# Questions for a Proline-Rich Segment: A Nanobody and a Viral Minor Capsid Protein

An isoleucine sits near the start of this target with two prolines just before it, and two leucines and another proline just after. It is a greasy side chain in a stretch with almost no charge, and much of the binder gathers around it. What does such a place ask of a partner?

The target is a minor capsid protein from Sporolactobacillus, perhaps one domain of it. The binder is a nanobody, a single antibody domain that binds mainly through three loops, CDR1, CDR2 and CDR3. Residues are numbered straight along each chain, not by an antibody scheme.

Target sequence: MLIQPIPPILLPNMVQYVAYTGSERYDDTWDDTNPVTIVHVRVDDSSQIKFSNKAETTDFTSMLYIDTKTSNEVISGVERDLSIVPKQKDHIVFNDLTYQIDKVIVLQTDRGVHHYECQLNRV

Starting binder sequence: EVQLVESGGGLVQPGGSLRLSCAASGRTDGIKYLGWFRQAPGKGRELVASIERRDGETYYPDSVEGRFTISRDNAKRMVYLQMNSLRAEDTAVYYCAAAARTPSGQSELYWGQGTQVTVSS

Folding the sequences together gives this model.
């Protein structure tokens, strides 16, 4: 049983990734000045996930798929291997809307992490 | 907008061959990837072949590698799936798909209507 990387035709989206930088006295902070573009990812809205119907997904849960081999970072206009490990509280910007990662599911094989499934909610 | 129309589905015996065709029309300049997906009754839609439009790099899952071949003719805006050594588990509705870049830089997936392939003795 060989588990291949997710092929690019299944990962049509790009997002900006904004890292959570901690909590100052009264407020959480994010590195808004250094967003990282990640290409070859997939964002499914709630109607495309496990409920296929729209009514029960009105909590705006979306799923972000990031593949450790197929998804790349764009830094200074150049694609580079993914180095980001998605974490709870980090922000995702997709189609000009900002989301927070509320949960990260790590799909591992005996060869390491295959891909991440990040549950998103609107900020 | 991209429109996709499949043809070539049908009934075939195990071990047989079938060739599916897909014609793309509309705003095809932005297409980066073309592919074939299938959906068996009661199952989700799965990718069985894809091809990068410009350089021809292909992908196949293990279940069909060596038996299925995707190809394209960019001038005719066609993509093909040659299916050889067909098995009963290949029975499904087959869909042509295209990933095309939008002005925002995202890609959208476009789907054909599907063509039935049935492998039965």

The isoleucine is I9 of the target. In the starting model, binder residues Y33 in CDR1, L47 in the framework, S50 in CDR2 and L109 in CDR3 all pack against it. F37 and L47 cover the target's L10, and Y59 in CDR2 lies on the target's Q4 and P7. Further along CDR3, Q106 and S107 hold the target's P12, N13 and M14, largely through hydrogen bonds.

Structures and outcomes alike are computed here; no assay has measured any of them. Each variant is compared with the parent, meaning the best design so far, and replaces it only if predicted to be better.

## G105R + L109Y

Q: Two CDR3 residues change together. G105 has no side chain and only brushes the target's M14, while L109 packs on I9. Does the G105R + L109Y variant enhance binding of the binder to the target?

A: No, it is predicted to reduce binding, and by a large margin. The parent stays. The model finds no placement of the variant it can trust, so there are no new contacts to read. Both new side chains are larger than the old ones, and crowding is a possible reason, but the pair cannot say which change matters more.

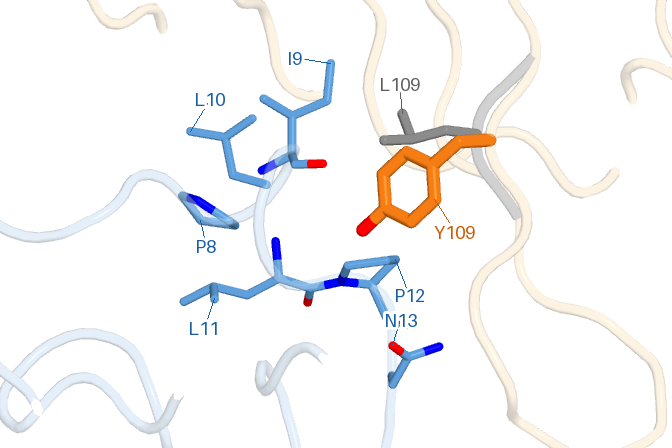
L109Y laid onto the earlier design's pose, with the old side chain gray, the new one orange and target residues including I9, L10 and P12 blue. Each close-up shows one of several predicted models, with close polar atoms joined by dashes; the text goes by what most predictions agree on, which may be fewer bonds.

## G105S + L109I

Q: The same two positions now take gentler replacements: a small polar serine for G105, which grazes M14, and isoleucine for L109, which packs on I9. Which direction does the affinity for the target move with G105S + L109I?

A: Downward, in the prediction, and again by a lot, so the parent is kept. The modelled complex is too uncertain to show what the new residues touch. Leucine and isoleucine are equally greasy, so loss of hydrophobic character at 109 is unlikely to be the reason. The contacts leave the result unexplained.

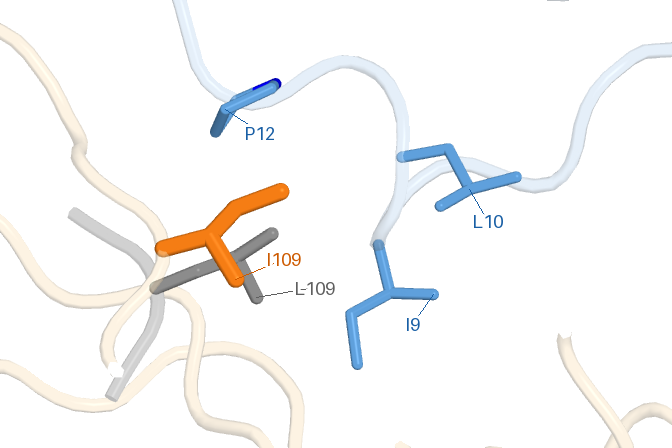
L109I beside the target's I9, L10 and P12.

## G105R

Q: Now arginine comes alone at position 105, where the parent's glycine makes only slight contact with M14. Comment on whether G105R favours or disfavours binding to the target.

A: It is predicted to disfavour binding, plainly though not drastically, and the parent remains. No reliable contacts emerge for R105. A long, charged side chain with no partner in view probably costs more than it returns. Arginine alone is therefore enough to do harm here, and since the pair with L109Y falls further, the tyrosine probably adds to that loss.

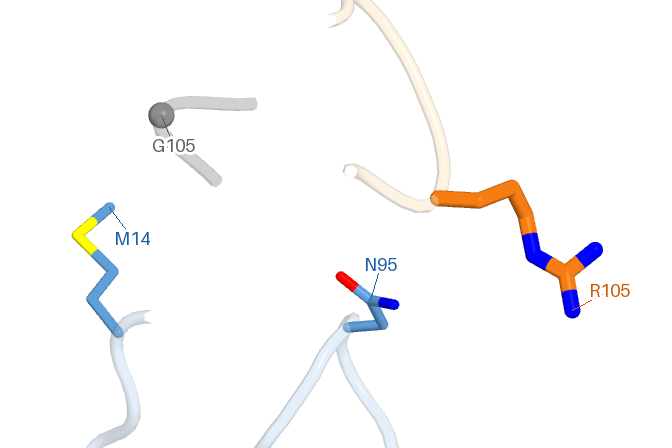
G105R laid onto the earlier design's pose, near the target's M14 and N95.

## Y59N + S104G

Q: One change falls in CDR2 and one in CDR3. Y59 spreads its ring over the target's Q4 and P7, and S104 lightly touches M14. Is complex formation with the target favoured or disfavoured by Y59N + S104G?

A: Disfavoured, strongly, according to the prediction; the parent is unchanged. The variant has no dependable pose. Asparagine is smaller than tyrosine and has no aromatic ring to lay against a proline, which may be part of the reason, but S104G came along too and its share is unknown.

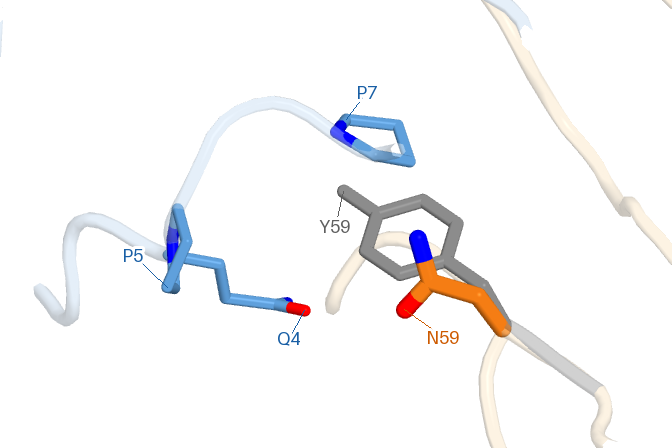
Y59N laid onto the earlier design's pose, near the target's Q4, P5 and P7.

## Q106E

Q: Q106 is the busiest CDR3 residue. It hydrogen-bonds to the target's N13, uses its side chain to hydrogen-bond to the backbone of M14, and packs on N13, M14 and F94. Glutamate has nearly the same size but carries a negative charge. Does Q106E impair binding of this binder to the target?

A: Yes, binding is predicted to be badly impaired, and the parent holds its place. The model cannot settle how E106 would sit. Since size barely changes, the added charge is the likeliest reason, at least with the neighbours this loop has now.

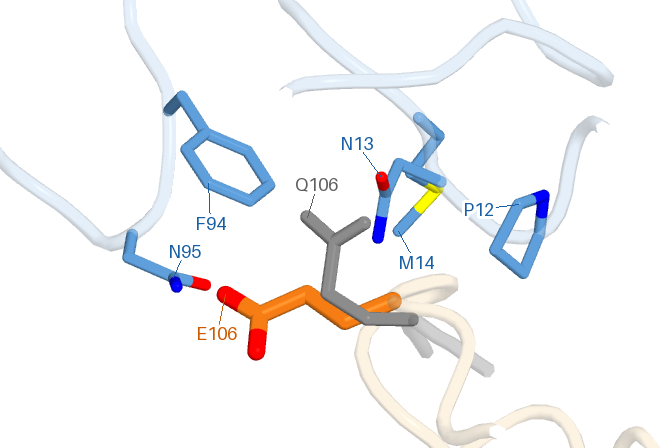
Q106E laid onto the earlier design's pose, with the target's N13, M14 and F94 among the residues drawn.

## S50R

Q: S50 is a small CDR2 residue packed against I9. Does the S50R variant enhance binding of the binder to the target?

A: No, it is predicted to reduce binding sharply, and the parent carries on. No trustworthy contacts are modelled for R50. The likely reason is a mismatch: arginine is large and positively charged, while the surface it faces is greasy and offers that charge nothing obvious to pair with.

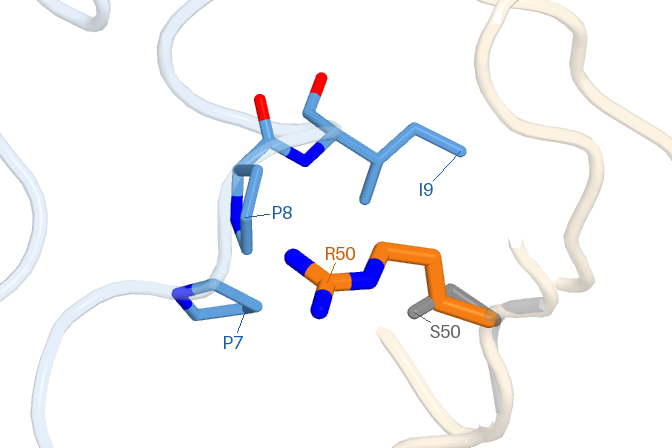
S50R laid onto the earlier design's pose, near the target's P7, P8 and I9.

## Q106T

Q: Back to Q106, with its hydrogen bonds to N13 and to the backbone of M14, and its packing on N13, M14 and F94. Threonine is shorter and uncharged. Which direction does the affinity for the target move with Q106T?

A: Downward, by a large predicted step, so the parent stays. The interface is modelled without confidence, and T106 has no contacts that can be relied on. Threonine is still polar but too short to reach as far as glutamine, so losing that reach is a reasonable inference.

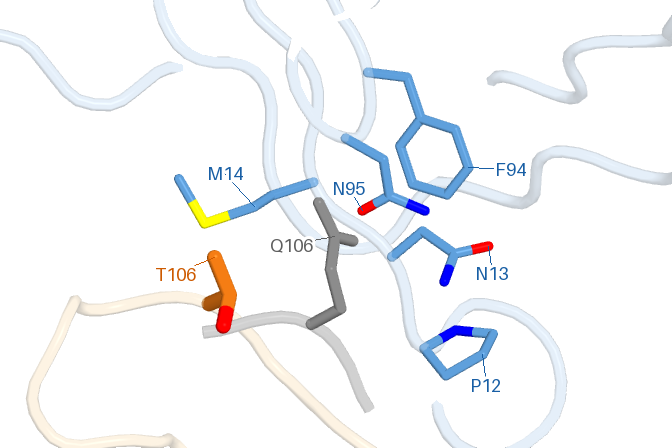
Q106T near the target's P12, N13, M14, F94 and N95.

## S107I

Q: S107 holds the target's P12 in three ways: a hydrogen bond between the two backbones, another from the serine side chain to P12's backbone, and packing. Comment on whether S107I favours or disfavours binding to the target.

A: It is predicted to disfavour binding, a plain loss, and the parent is retained. The new arrangement is not resolved well enough to list contacts. Isoleucine's side chain cannot hydrogen-bond, so the side-chain link to P12 must go, which probably contributes.

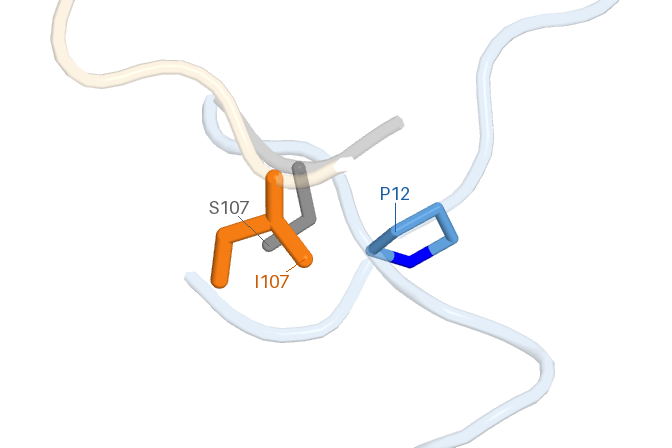
S107I beside the target's P12.

## R101P

Q: R101 lies at the start of the varied part of CDR3 and has no steady contact with the target. Is complex formation with the target favoured or disfavoured by R101P?

A: Favoured, and by a large predicted margin. This variant becomes the new parent. P101 does not touch the target either; the one contact gained is elsewhere, where L109 now packs on P12. That hardly accounts for so big a gain. Proline is stiff, so a steadier loop is possible, but the contacts do not show it.

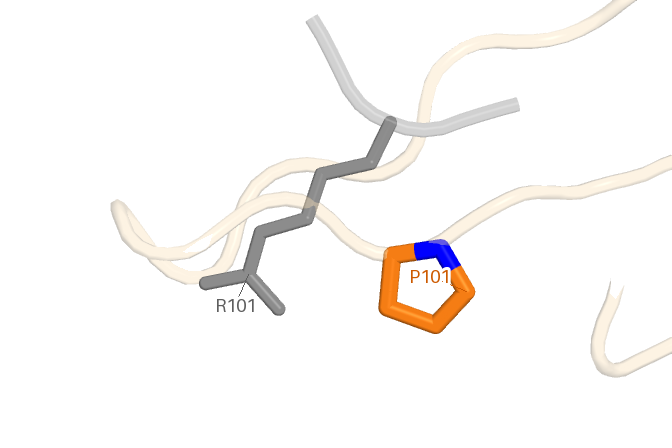
R101P, with no target residue close enough to be drawn.

## G35S + L109P

Q: In the new parent, G35 of CDR1 comes just within reach of I9, and L109 packs on P12. Does G35S + L109P impair binding of this binder to the target?

A: Yes, binding is predicted to be heavily impaired, and the R101P design remains the parent. The model offers no firm pose. Proline is less bulky than leucine and may fill the space near P12 less well, but serine arrived at 35 in the same step, so neither change can be blamed alone.

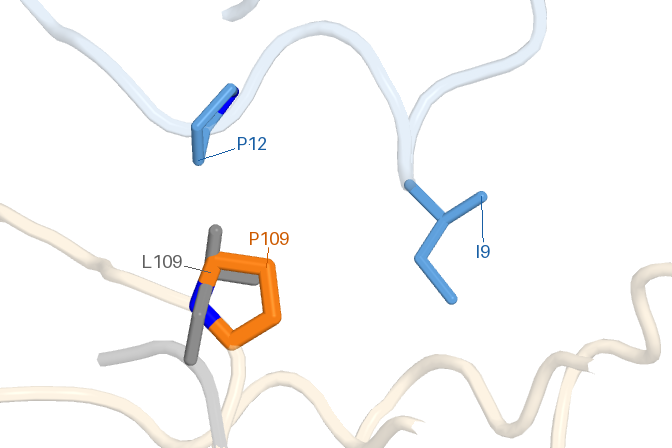
L109P laid onto the earlier design's pose, near the target's I9 and P12.

## S50V + G105M

Q: Both changes add greasy bulk. S50 now touches P7 and I9 only lightly, and G105 grazes P12, N13, M14 and V39. Does the S50V + G105M variant enhance binding of the binder to the target?

A: No, it is predicted to reduce binding by a wide margin, and the parent is kept. Neither new side chain is placed with confidence. On paper, valine and methionine suit a greasy surface, so polarity does not explain the result. Added size may, but the two positions cannot be separated.

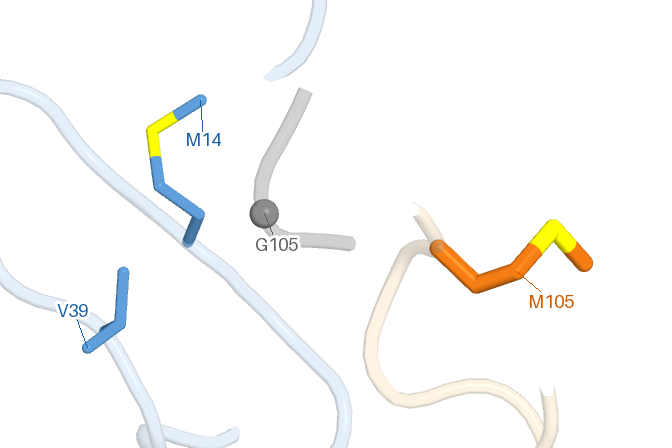
G105M laid onto the earlier design's pose, near the target's M14 and V39.

## G105D

Q: G105, still grazing P12, N13, M14 and V39, now gains a short, negatively charged side chain. Which direction does the affinity for the target move with G105D?

A: Downward, and far, in the prediction; the parent does not change. D105 has no contacts the model stands behind. A negative charge beside M14 and V39, both nonpolar, is probably unwelcome.

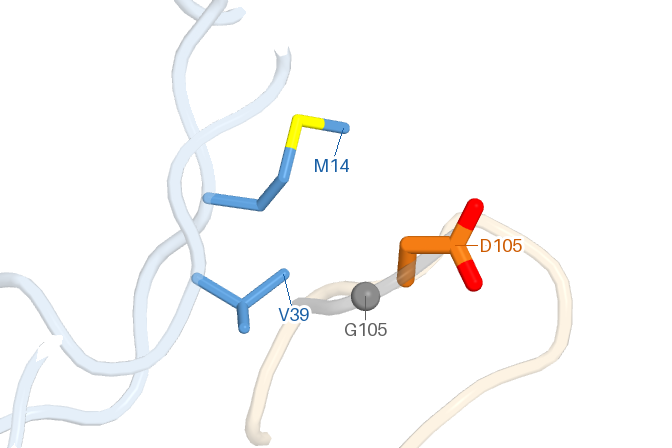
G105D laid onto the earlier design's pose, near the target's M14 and V39.

## G35D

Q: G35 in CDR1 makes slight contact with I9. Comment on whether G35D favours or disfavours binding to the target.

A: It is predicted to disfavour binding strongly, so the parent stands. This time there is a contact to see: D35 forms a salt bridge with the target's R80. The binder, however, now sits differently on the target. A charge placed next to greasy I9 may be what unsettles the original arrangement, and one salt bridge does not appear to repay the move.

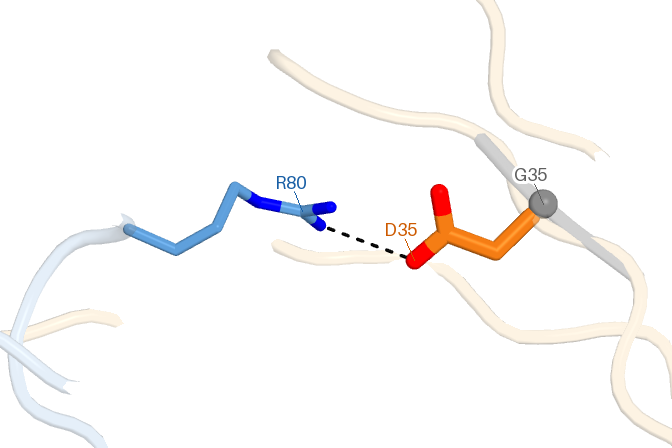
G35D in the new pose with the old binder laid onto it, near the target's R80.

## L34S

Q: L34, also in CDR1, only skims I9. Serine is smaller and polar. Is complex formation with the target favoured or disfavoured by L34S?

A: Neither; formation is predicted to be about the same, and the parent is left in place. S34 skims I9 just as L34 did. Where a side chain contributes so little contact, there is probably little to lose by trimming it.

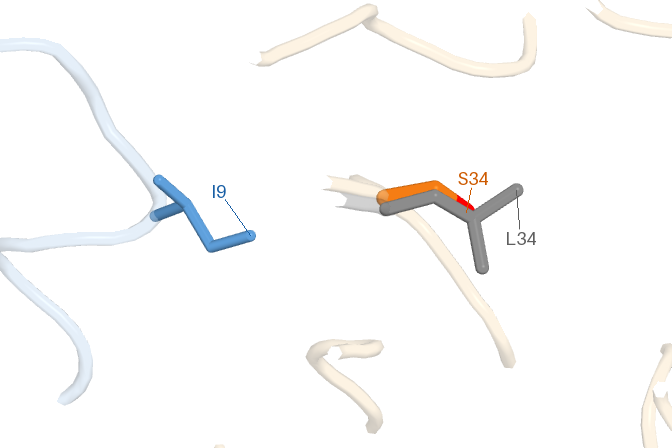
L34S near the target's I9.

## G105Y

Q: Position 105 now receives a large aromatic side chain in place of the glycine that grazes P12, N13, M14 and V39. Does G105Y impair binding of this binder to the target?

A: Yes, binding is predicted to be severely impaired, and the parent remains. Y105 does gain packing on M14, but L109 loses its packing on P12. The tyrosine's bulk may disturb the rest of the loop, so that a local gain is paid for nearby.

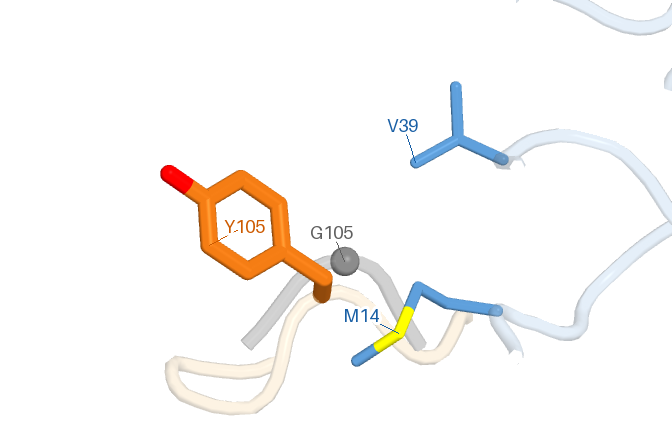
G105Y near the target's M14 and V39.

## Q106E + S107L

Q: Two neighbours in CDR3 change at once. In this parent, Q106 hydrogen-bonds to N13 and to the backbone of M14 and packs on both residues. S107 keeps its backbone-to-backbone hydrogen bond with P12 and its packing there. Does the Q106E + S107L variant enhance binding of the binder to the target?

A: Yes, it is predicted to enhance binding, a plain gain, and it becomes the new parent. E106 loses the bond to N13 but keeps the one to M14's backbone and its packing; L107 keeps both its links to P12. Elsewhere, a hydrogen bond from the backbone of Y60 to Q4 disappears, as does L109's packing on P12. Contacts are lost overall, so they do not explain the gain. Leucine's greasy bulk suits P12, but Q106E failed alone in an earlier parent, and what makes it acceptable here, S107L or R101P, is not isolated.

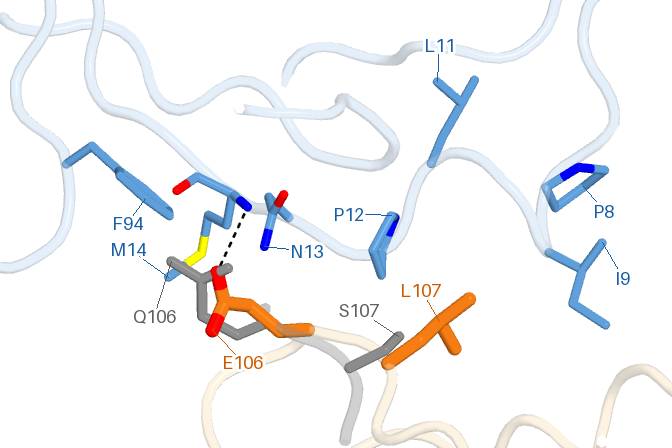
Q106E + S107L, with the target's P12, N13 and M14 among the residues drawn.

## Y59S

Q: Y59 in CDR2 still packs on Q4 and P7. Which direction does the affinity for the target move with Y59S?

A: Downward, by a plain predicted step, so the parent is unchanged. S59 finds a hydrogen bond to Q4 and still packs on P7. Even so, the small serine lacks the tyrosine's broad aromatic surface, and the new bond probably does not make up for it.

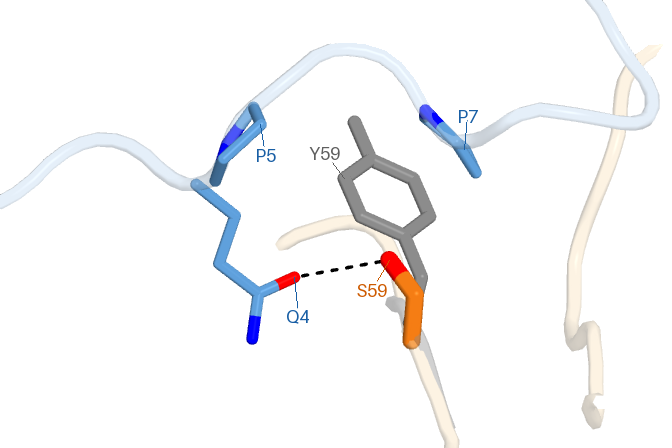
Y59S near the target's Q4, P5 and P7.

## G105R, Asked Again

Q: Arginine returns to position 105, but the loop around it now carries P101, E106 and L107, and G105 has no steady contact with the target. Comment on whether G105R favours or disfavours binding to the target.

A: It is predicted to favour binding, a plain gain, and the variant is carried forward. R105 packs on V39 and V74, hydrogen-bonds to the backbone of G77 and forms a salt bridge with the target's E79. The positive charge now has a partner of opposite sign, which is the likely reason. The same change failed in the starting design, so its value seems to depend on the surrounding loop.

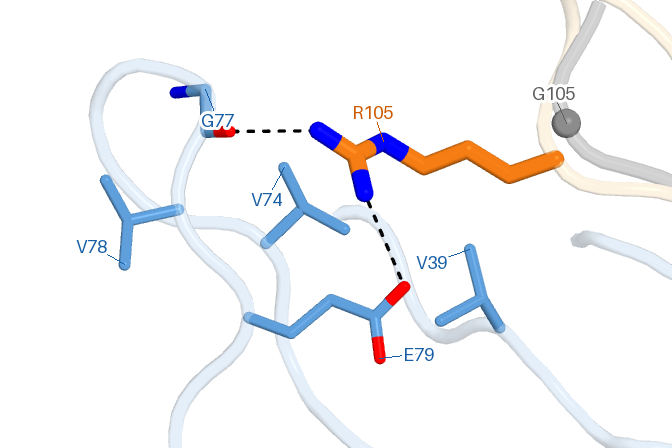
G105R near the target's V39, V74, G77, V78 and E79.

## The Best Design

The overall best is this last variant, which carries R101P, G105R, Q106E and S107L. It is predicted to be far better than the starting design, with a confidently modelled interface.

Final binder sequence: EVQLVESGGGLVQPGGSLRLSCAASGRTDGIKYLGWFRQAPGKGRELVASIERRDGETYYPDSVEGRFTISRDNAKRMVYLQMNSLRAEDTAVYYCAAAAPTPSRELELYWGQGTQVTVSS

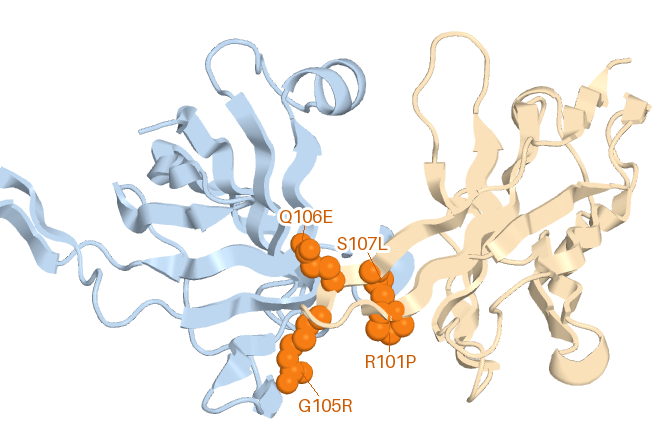
The whole final complex, target pale blue and binder pale orange, with the side chains that differ from the start shown as orange spheres.

## What This Target Wants From a Binder

The predictions favor a greasy, partly aromatic base against the proline-rich segment. In the final model Y33 packs on P8 and I9, F37 on L10, and L47 on I9 and L10. These three were never varied, so their importance is read from contacts alone. Y59, on Q4 and P7, was tested: serine alone weakens predicted binding, and asparagine, tried together with S104G, does no better than fail. An aromatic side chain is the favored choice there.

CDR3 supplies the more specific contacts. Position 106 favors a side chain long enough to hydrogen-bond to M14's backbone. Threonine falls short, while glutamate is favored only in the later loop. Position 107 keeps its backbone link to P12, and leucine is accepted there alongside E106, although isoleucine did poorly in the starting design. At 105, arginine is favored once it can reach E79, and only in the later loop. Aspartate and tyrosine lose heavily there, as does methionine when paired with S50V. Proline at 101 helps greatly without touching the target, a reminder that a residue can matter from outside the interface.

What should be avoided? Arginine at 50 and aspartate at 35 both put charge near I9, and both are predicted to cost a great deal. Leucine at 109 is best left alone, though each replacement there came with a second change, so the warning is tentative. L34 tolerates serine. The broader lesson is that a new contact is not a gain in itself: D35, Y105 and S59 all make one, and all are predicted to bind less well than their parents.